The target is a DUF6950 family protein from Ancylobacter.

Target sequence: MLASYLRELARHPHVWGERDCILIVADWWRLNHGLDPAASWRGTYHDEEGCRARLAERGGLLRVVRSAMREAGARRTFEPILGDVGLARAGDVIVGAIALGGGRWIGKSPEGIARFRARHVIAWSLR

Starting binder: QMTIEEARELLKEADSGFLDEFSKIIKEAIKGQGGTVPEVDFSKYKTKKSEKILKAYDLMVKEEDEEEEEEQ

In silico complex, binder last:
Amino acid sequence: MLASYLRELARHPHVWGERDCILIVADWWRLNHGLDPAASWRGTYHDEEGCRARLAERGGLLRVVRSAMREAGARRTFEPILGDVGLARAGDVIVGAIALGGGRWIGKSPEGIARFRARHVIAWSLR
Amino acid sequence: QMTIEEARELLKEADSGFLDEFSKIIKEAIKGQGGTVPEVDFSKYKTKKSEKILKAYDLMVKEEDEEEEEEQ
Repeated sequence: MLASYLRELARHPHVWGERDCILIVADWWRLNHGLDPAASWRGTYHDEEGCRARLAERGGLLRVVRSAMREAGARRTFEPILGDVGLARAGDVIVGAIALGGGRWIGKSPEGIARFRARHVIAWSLR
Repeated sequence: QMTIEEARELLKEADSGFLDEFSKIIKEAIKGQGGTVPEVDFSKYKTKKSEKILKAYDLMVKEEDEEEEEEQ
């Protein structure tokens, strides 16, 4: 399931408010659970400036994602495994990412998807 | 020692630039590795700024955990 999702993720362009670095986590969760944790978030912005404005209005990326995952009933994990979701630290910033296990992650940007090794800030069990 | 207010300000700054920085690093990795799915190692990325931002996120996660416990 994850491999097929990653193939789809690689084929589709980054689109702000529909398929972006934050929403890939929500889409993966939705595929596995049938509930979109980003339902009220999706479609509220259409460019990077819009995304920043929406985040600022709601207290920032950490609070927005954390609130959405809490509302979706997700359980925290402190040792993310393959398929878990979280916010991973990419240098000076955090991004939404899907865990590969062993401190490895998949994330999406306008430039494409990437695998990366990083510490996470917070993560949730897929199961 | 970092205060909650200092942490909030750092997170605002990080949120403001989050995709510019991530996109730039991915773009350079694609160019350097010649592939469409590069691999980047951020675990070795350690500057004073990045470590301070990490502490800010950790502090805010703890603060929000305490808020949730009190709401029960």

All structures and outcomes here are computed predictions, untested by experiment.

The first mutant carries D20→N in the binder's first helix and D65→N in its second, and ranks lower than the starting design, which remains the reference. N20 relieves a like-charge approach to target E48, but N65 trades salt bridges with target R66 and R76 for a hydrogen bond to R76. The lost charge pairing may outweigh the relief.

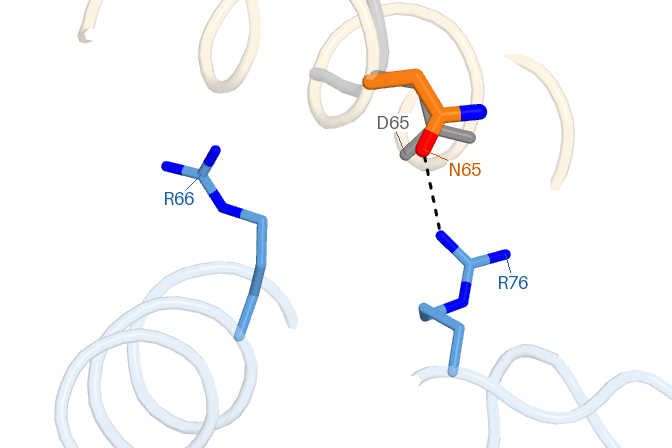
D65→N beside target R66 and R76, with the old side chain gray, the new one orange and target residues blue. In every panel, a dashed line is a polar contact in that particular model; only those that persist from model to model count as bonds in the text.

The helix swaps I26→S, S50→F and E64→V come out far behind in the prediction. They replace residues that packed against target E111 and A114, hydrogen-bonded to R89, and paired with R63 and R66, respectively. The mutant cannot be placed reliably, so the cause stays open.

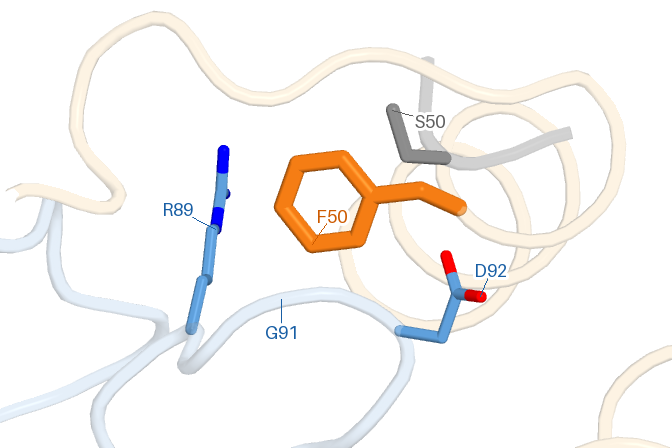
S50→F near target R89, G91 and D92.

With E39→D in the strand and S50→P and E68→R in the second helix, the binder is inferior by the score. Its placement is uncertain, but proline may disturb the helix, and arginine puts a positive charge where glutamate paired with target R66 and R70.

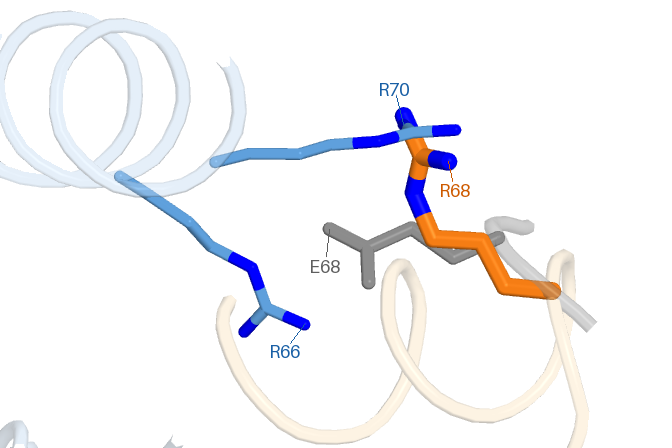
E68→R, laid onto the earlier design's pose, near target R66 and R70.

F18→M in the first helix and E71→N near the C-terminus leave the ranking about unchanged and are not kept. M18 still touches target V93 but leaves C21 and L55, while N71 gives up a salt bridge to target R70. These contacts may be dispensable, or offset by salt bridges gained elsewhere.

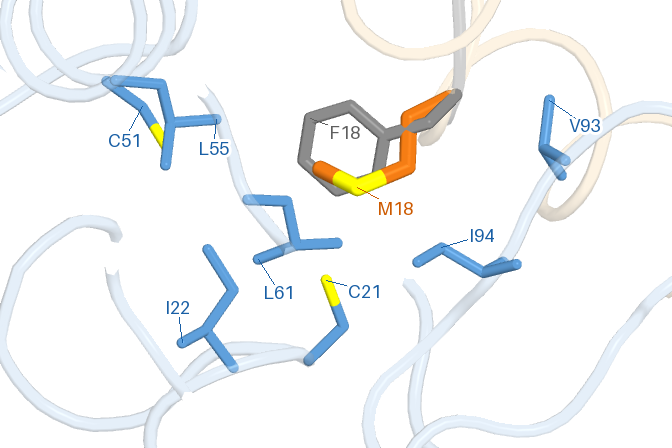
F18→M among target C21, L55, L61 and V93.

Combining P38→V in the strand with S50→A and L54→M in the second helix ranks higher, making this mutant the reference. V38 keeps the backbone pairing with target R115 and adds I113, plausibly because valine has the amide hydrogen that proline lacks. A50 trades a hydrogen bond to target R89 for packing against D92. The flexible M54 extends leucine's contact with target R89 to D92, V93 and I94. No swap can be credited alone.

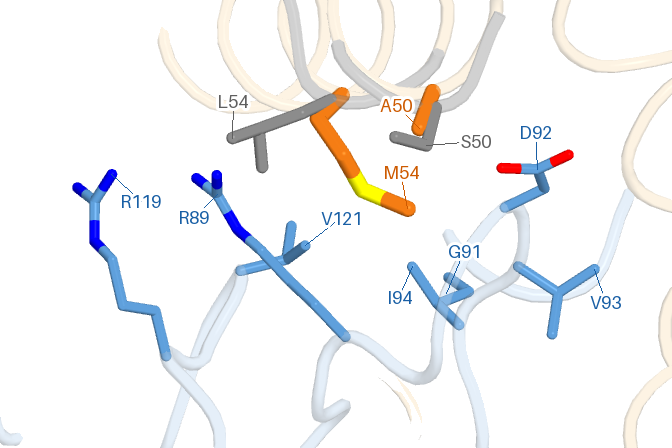
L54→M and S50→A beside target R89, D92, V93 and I94.

With L19→F and E21→Y in the first helix, the modelled interaction gets stronger, and both swaps carry forward. F19 retains leucine's contacts with target W16, E48, C51 and R52 and also reaches L55. Where glutamate only grazed target V93, Y21 lies against G91, D92 and V93 and hydrogen-bonds to the D92 backbone. The rings appear to cover surface that the smaller side chains left open.

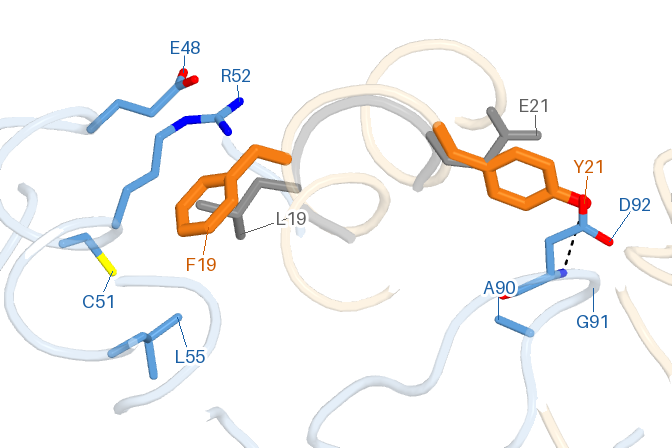
L19→F and E21→Y with target E48, C51, L55, G91 and D92.

A mutant with I26→Y in the first helix and E67→Q and E68→D in the second ranks lower. Y26 keeps target S109 but exchanges G112 and A114 for P110. Q67 loses the salt bridge to target R63, whereas D68 still pairs with R66 and R70. Either a poorly fitting ring or the missing charge could be responsible.

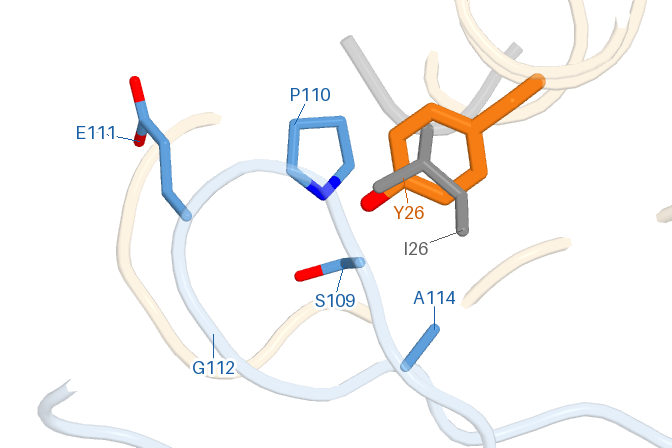
I26→Y near target S109, P110, G112 and A114.

T36→V, just before the strand, and K49→L, in the second helix, come out about level with the reference and are dropped. V36 adds contact with target A10 and keeps the backbone hydrogen bond to I113, which needs no side-chain hydroxyl. Neither lysine nor leucine at binder position 49 holds a steady contact here.

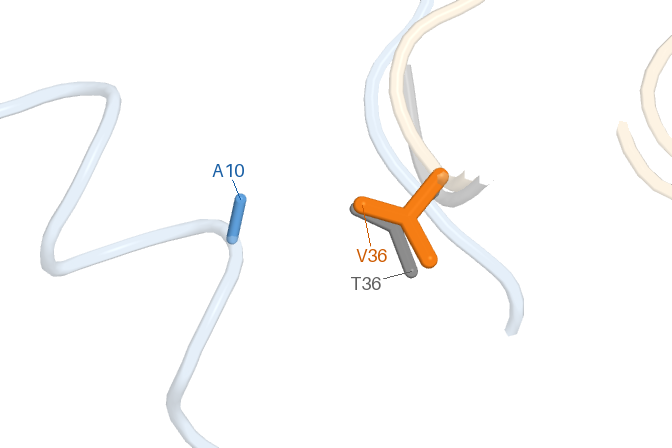
T36→V beside target A10.

K27→H in the first helix, joined by Y45→M and K46→L in the loop after the strand, is inferior by the score. H27 loses lysine's contact with target E111, and L46 no longer rests on target G91. Both new loop residues only brush target R89, so their hydrophobic surface seems to offer little in return.

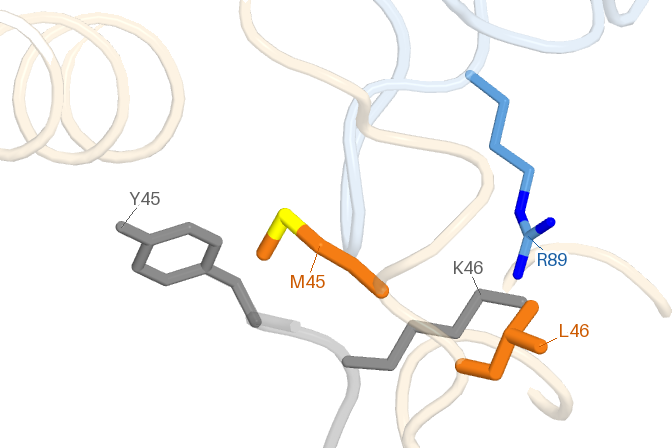
K46→L and Y45→M near target R89, with the old binder laid onto the new pose.

S16→T and F18→W in the first helix, with Y57→V in the second, make the modelled interaction much weaker. T16 touches target R52 without serine's hydrogen bond, and W18 exchanges target I22 for V93. The short V57 keeps target L62 and V121 but misses I94. Crowding at binder position 18 and a gap at 57 are both plausible costs.

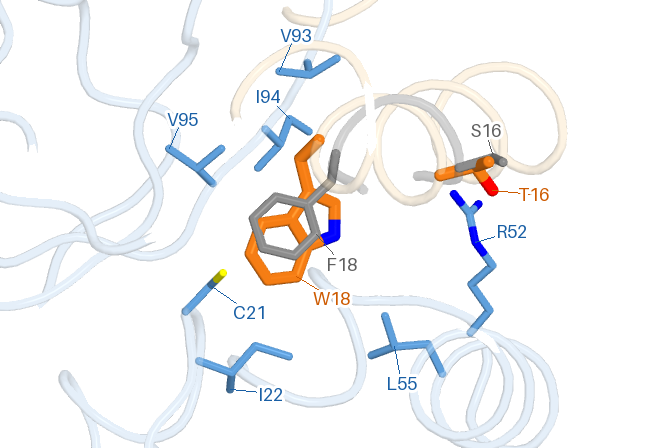
F18→W and S16→T among target C21, I22, R52, V93 and V95.

F18→M returns alongside T47→S in the loop and E64→L in the second helix, and the mutant comes out ahead in the prediction, becoming the reference. M18 sits against target L61 and V93 rather than C21, I22 and V95, and neighbouring binder F19 picks up I22. S47 preserves the hydrogen bonding to target D92. L64 gives up salt bridges to target R63 and R66 but packs against both and L62, and its backbone hydrogen-bonds to R66. Leucine may suit the nonpolar stems of these arginines, though its contribution is not isolated.

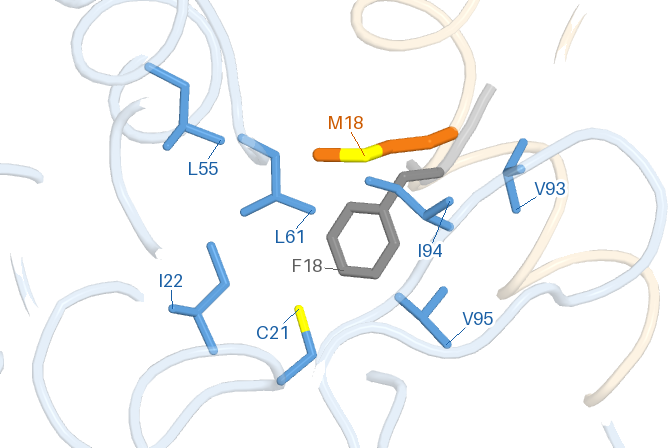
F18→M among target C21, I22, L61, V93 and V95.

D15→V in the first helix, V40→F in the strand and F42→D just beyond it rank far lower. V15 loses aspartate's hydrogen bond to the backbone of target L61. F40 adds packing against target A114 and F116, while D42 leaves F116 and gains contacts that include a salt bridge to target R89. The gains do not explain the outcome, but the lost hydrogen bond or a charge in a formerly aromatic site might.

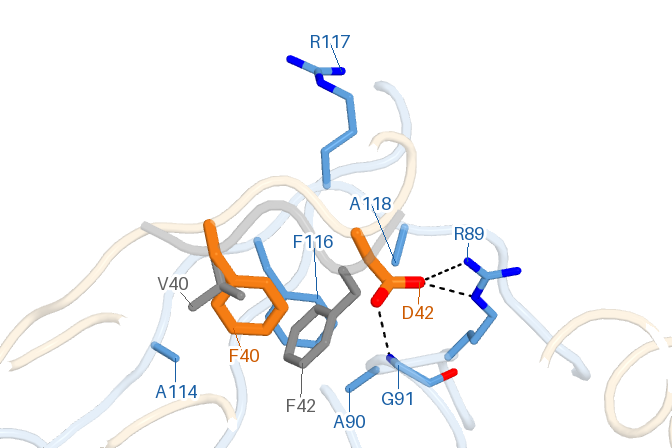
F42→D and V40→F near target R89, A90, A114 and F116.

The first-helix swaps M18→F, F19→L and Y21→F are far inferior by the score. F18 adds target L55, but L19 falls short of target I22, C51 and L55. Lacking the hydroxyl, F21 loses the hydrogen bond to target D92 and touches only G91. The losses at binder positions 19 and 21 are the likelier causes.

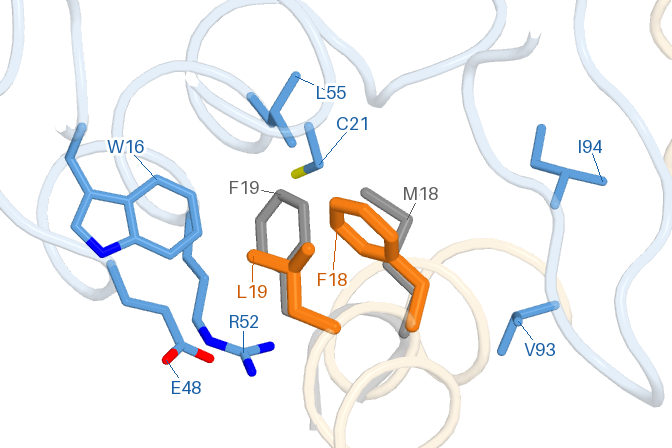
F19→L and M18→F among target W16, C21, L55 and V93.

Pairing D15→Y with F19→L also comes out far behind in the prediction. Y15 packs against target G60 and L61 and hydrogen-bonds to the L61 and L62 backbone, while L19 retains only target W16 and E48. The recurring loss suggests that binder position 19 needs its ring, although Y15 may carry its own cost.

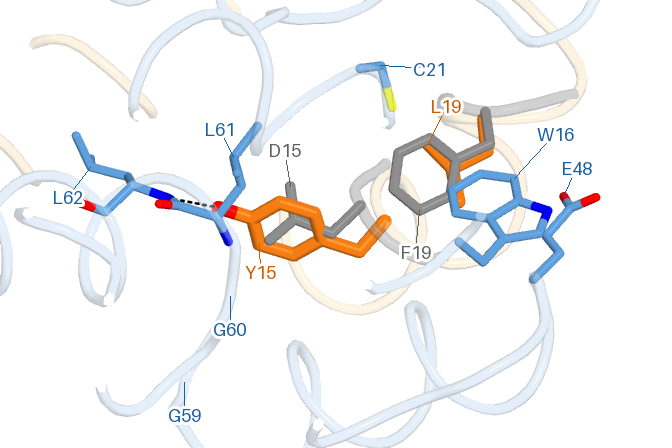
F19→L and D15→Y with target W16, E48, G60, L61 and L62.

With F22→M in the first helix and A50→G and E67→P in the second, the modelled interaction gets weaker. M22 keeps target V95 and adds V93 but leaves A90, G107, K108 and S109. G50 hardly reaches target D92, and P67 loses the salt bridge to target R63. Glycine and proline may also destabilize the helix.

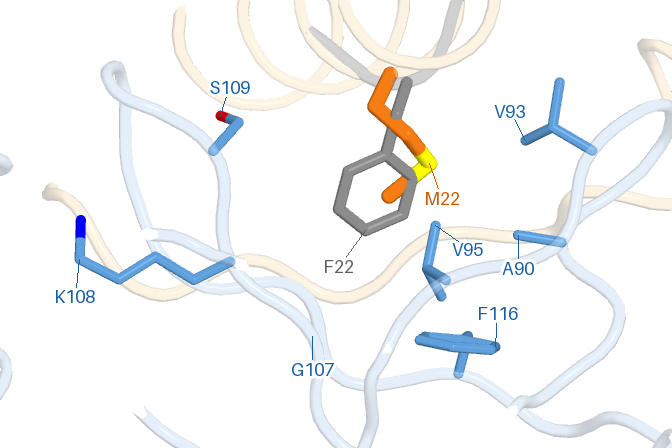
F22→M among target A90, V93, V95, G107, K108 and S109.

Y21→F, E39→T and Y57→R, spread over both helices and the strand, rank much lower. F21 again lacks the hydrogen bond to target D92, and T39 forfeits the salt bridge to target R115. R57 hydrogen-bonds to the backbone of target V121 but abandons L62 and I94, a hydrophobic patch that probably suits a ring better than a charge.

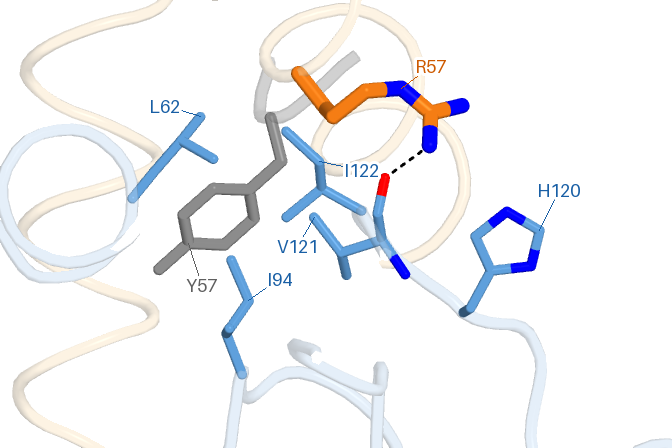
Y57→R near target L62, I94 and V121.

F19→Q, Y21→E and V38→P make the modelled interaction far weaker. The polar Q19 holds only target W16 and C21, and E21 only target V93. P38 loses the backbone pairing with target I113 and R115. Each loss could contribute.

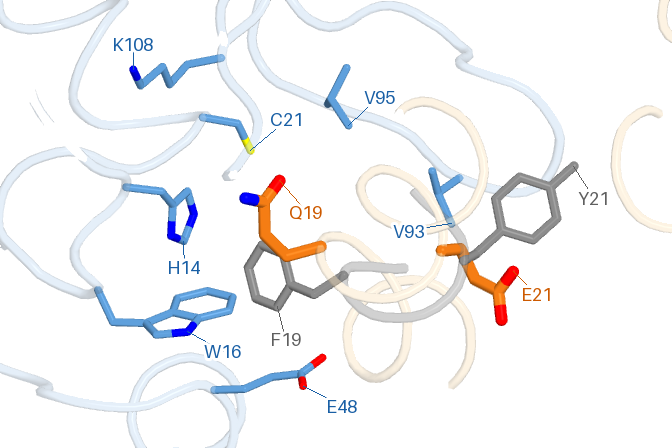
F19→Q and Y21→E with target W16, C21, E48 and V93.

The best design ranks far higher than the start and carries F18→M, L19→F, E21→Y, P38→V, T47→S, S50→A, L54→M and E64→L.

Final binder: QMTIEEARELLKEADSGMFDYFSKIIKEAIKGQGGTVVEVDFSKYKSKKAEKIMKAYDLMVKELDEEEEEEQ

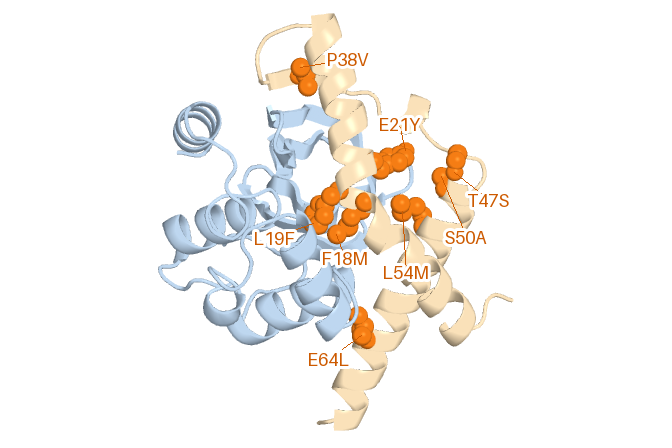
The final complex, with the target pale blue, the binder pale orange and side chains that differ from the start as orange spheres.

Because every mutant combines swaps, preferences at single positions are inferences. The predictions favor an aromatic face on the binder's first helix: F19 against target W16, I22, C51 and L55, Y21 hydrogen-bonding to target D92, and F22 against target A90 and V95. Binder position 18 accommodates methionine or phenylalanine. The strand is favored with V38, whose backbone pairs with target I113 and R115, followed by F42 against target F116.

In the second helix, the predictions favor a small alanine at 50, hydrophobic M54 and L64, and aromatic Y57 against target L62, I94 and V121. Acidic side chains at binder positions 65, 67 and 68 complement the target's arginine cluster. The predictions weigh against removing those charges, shrinking the aromatic anchors, dropping the Y21 hydroxyl, placing a charge at 42 or 57, and putting proline in the strand or second helix.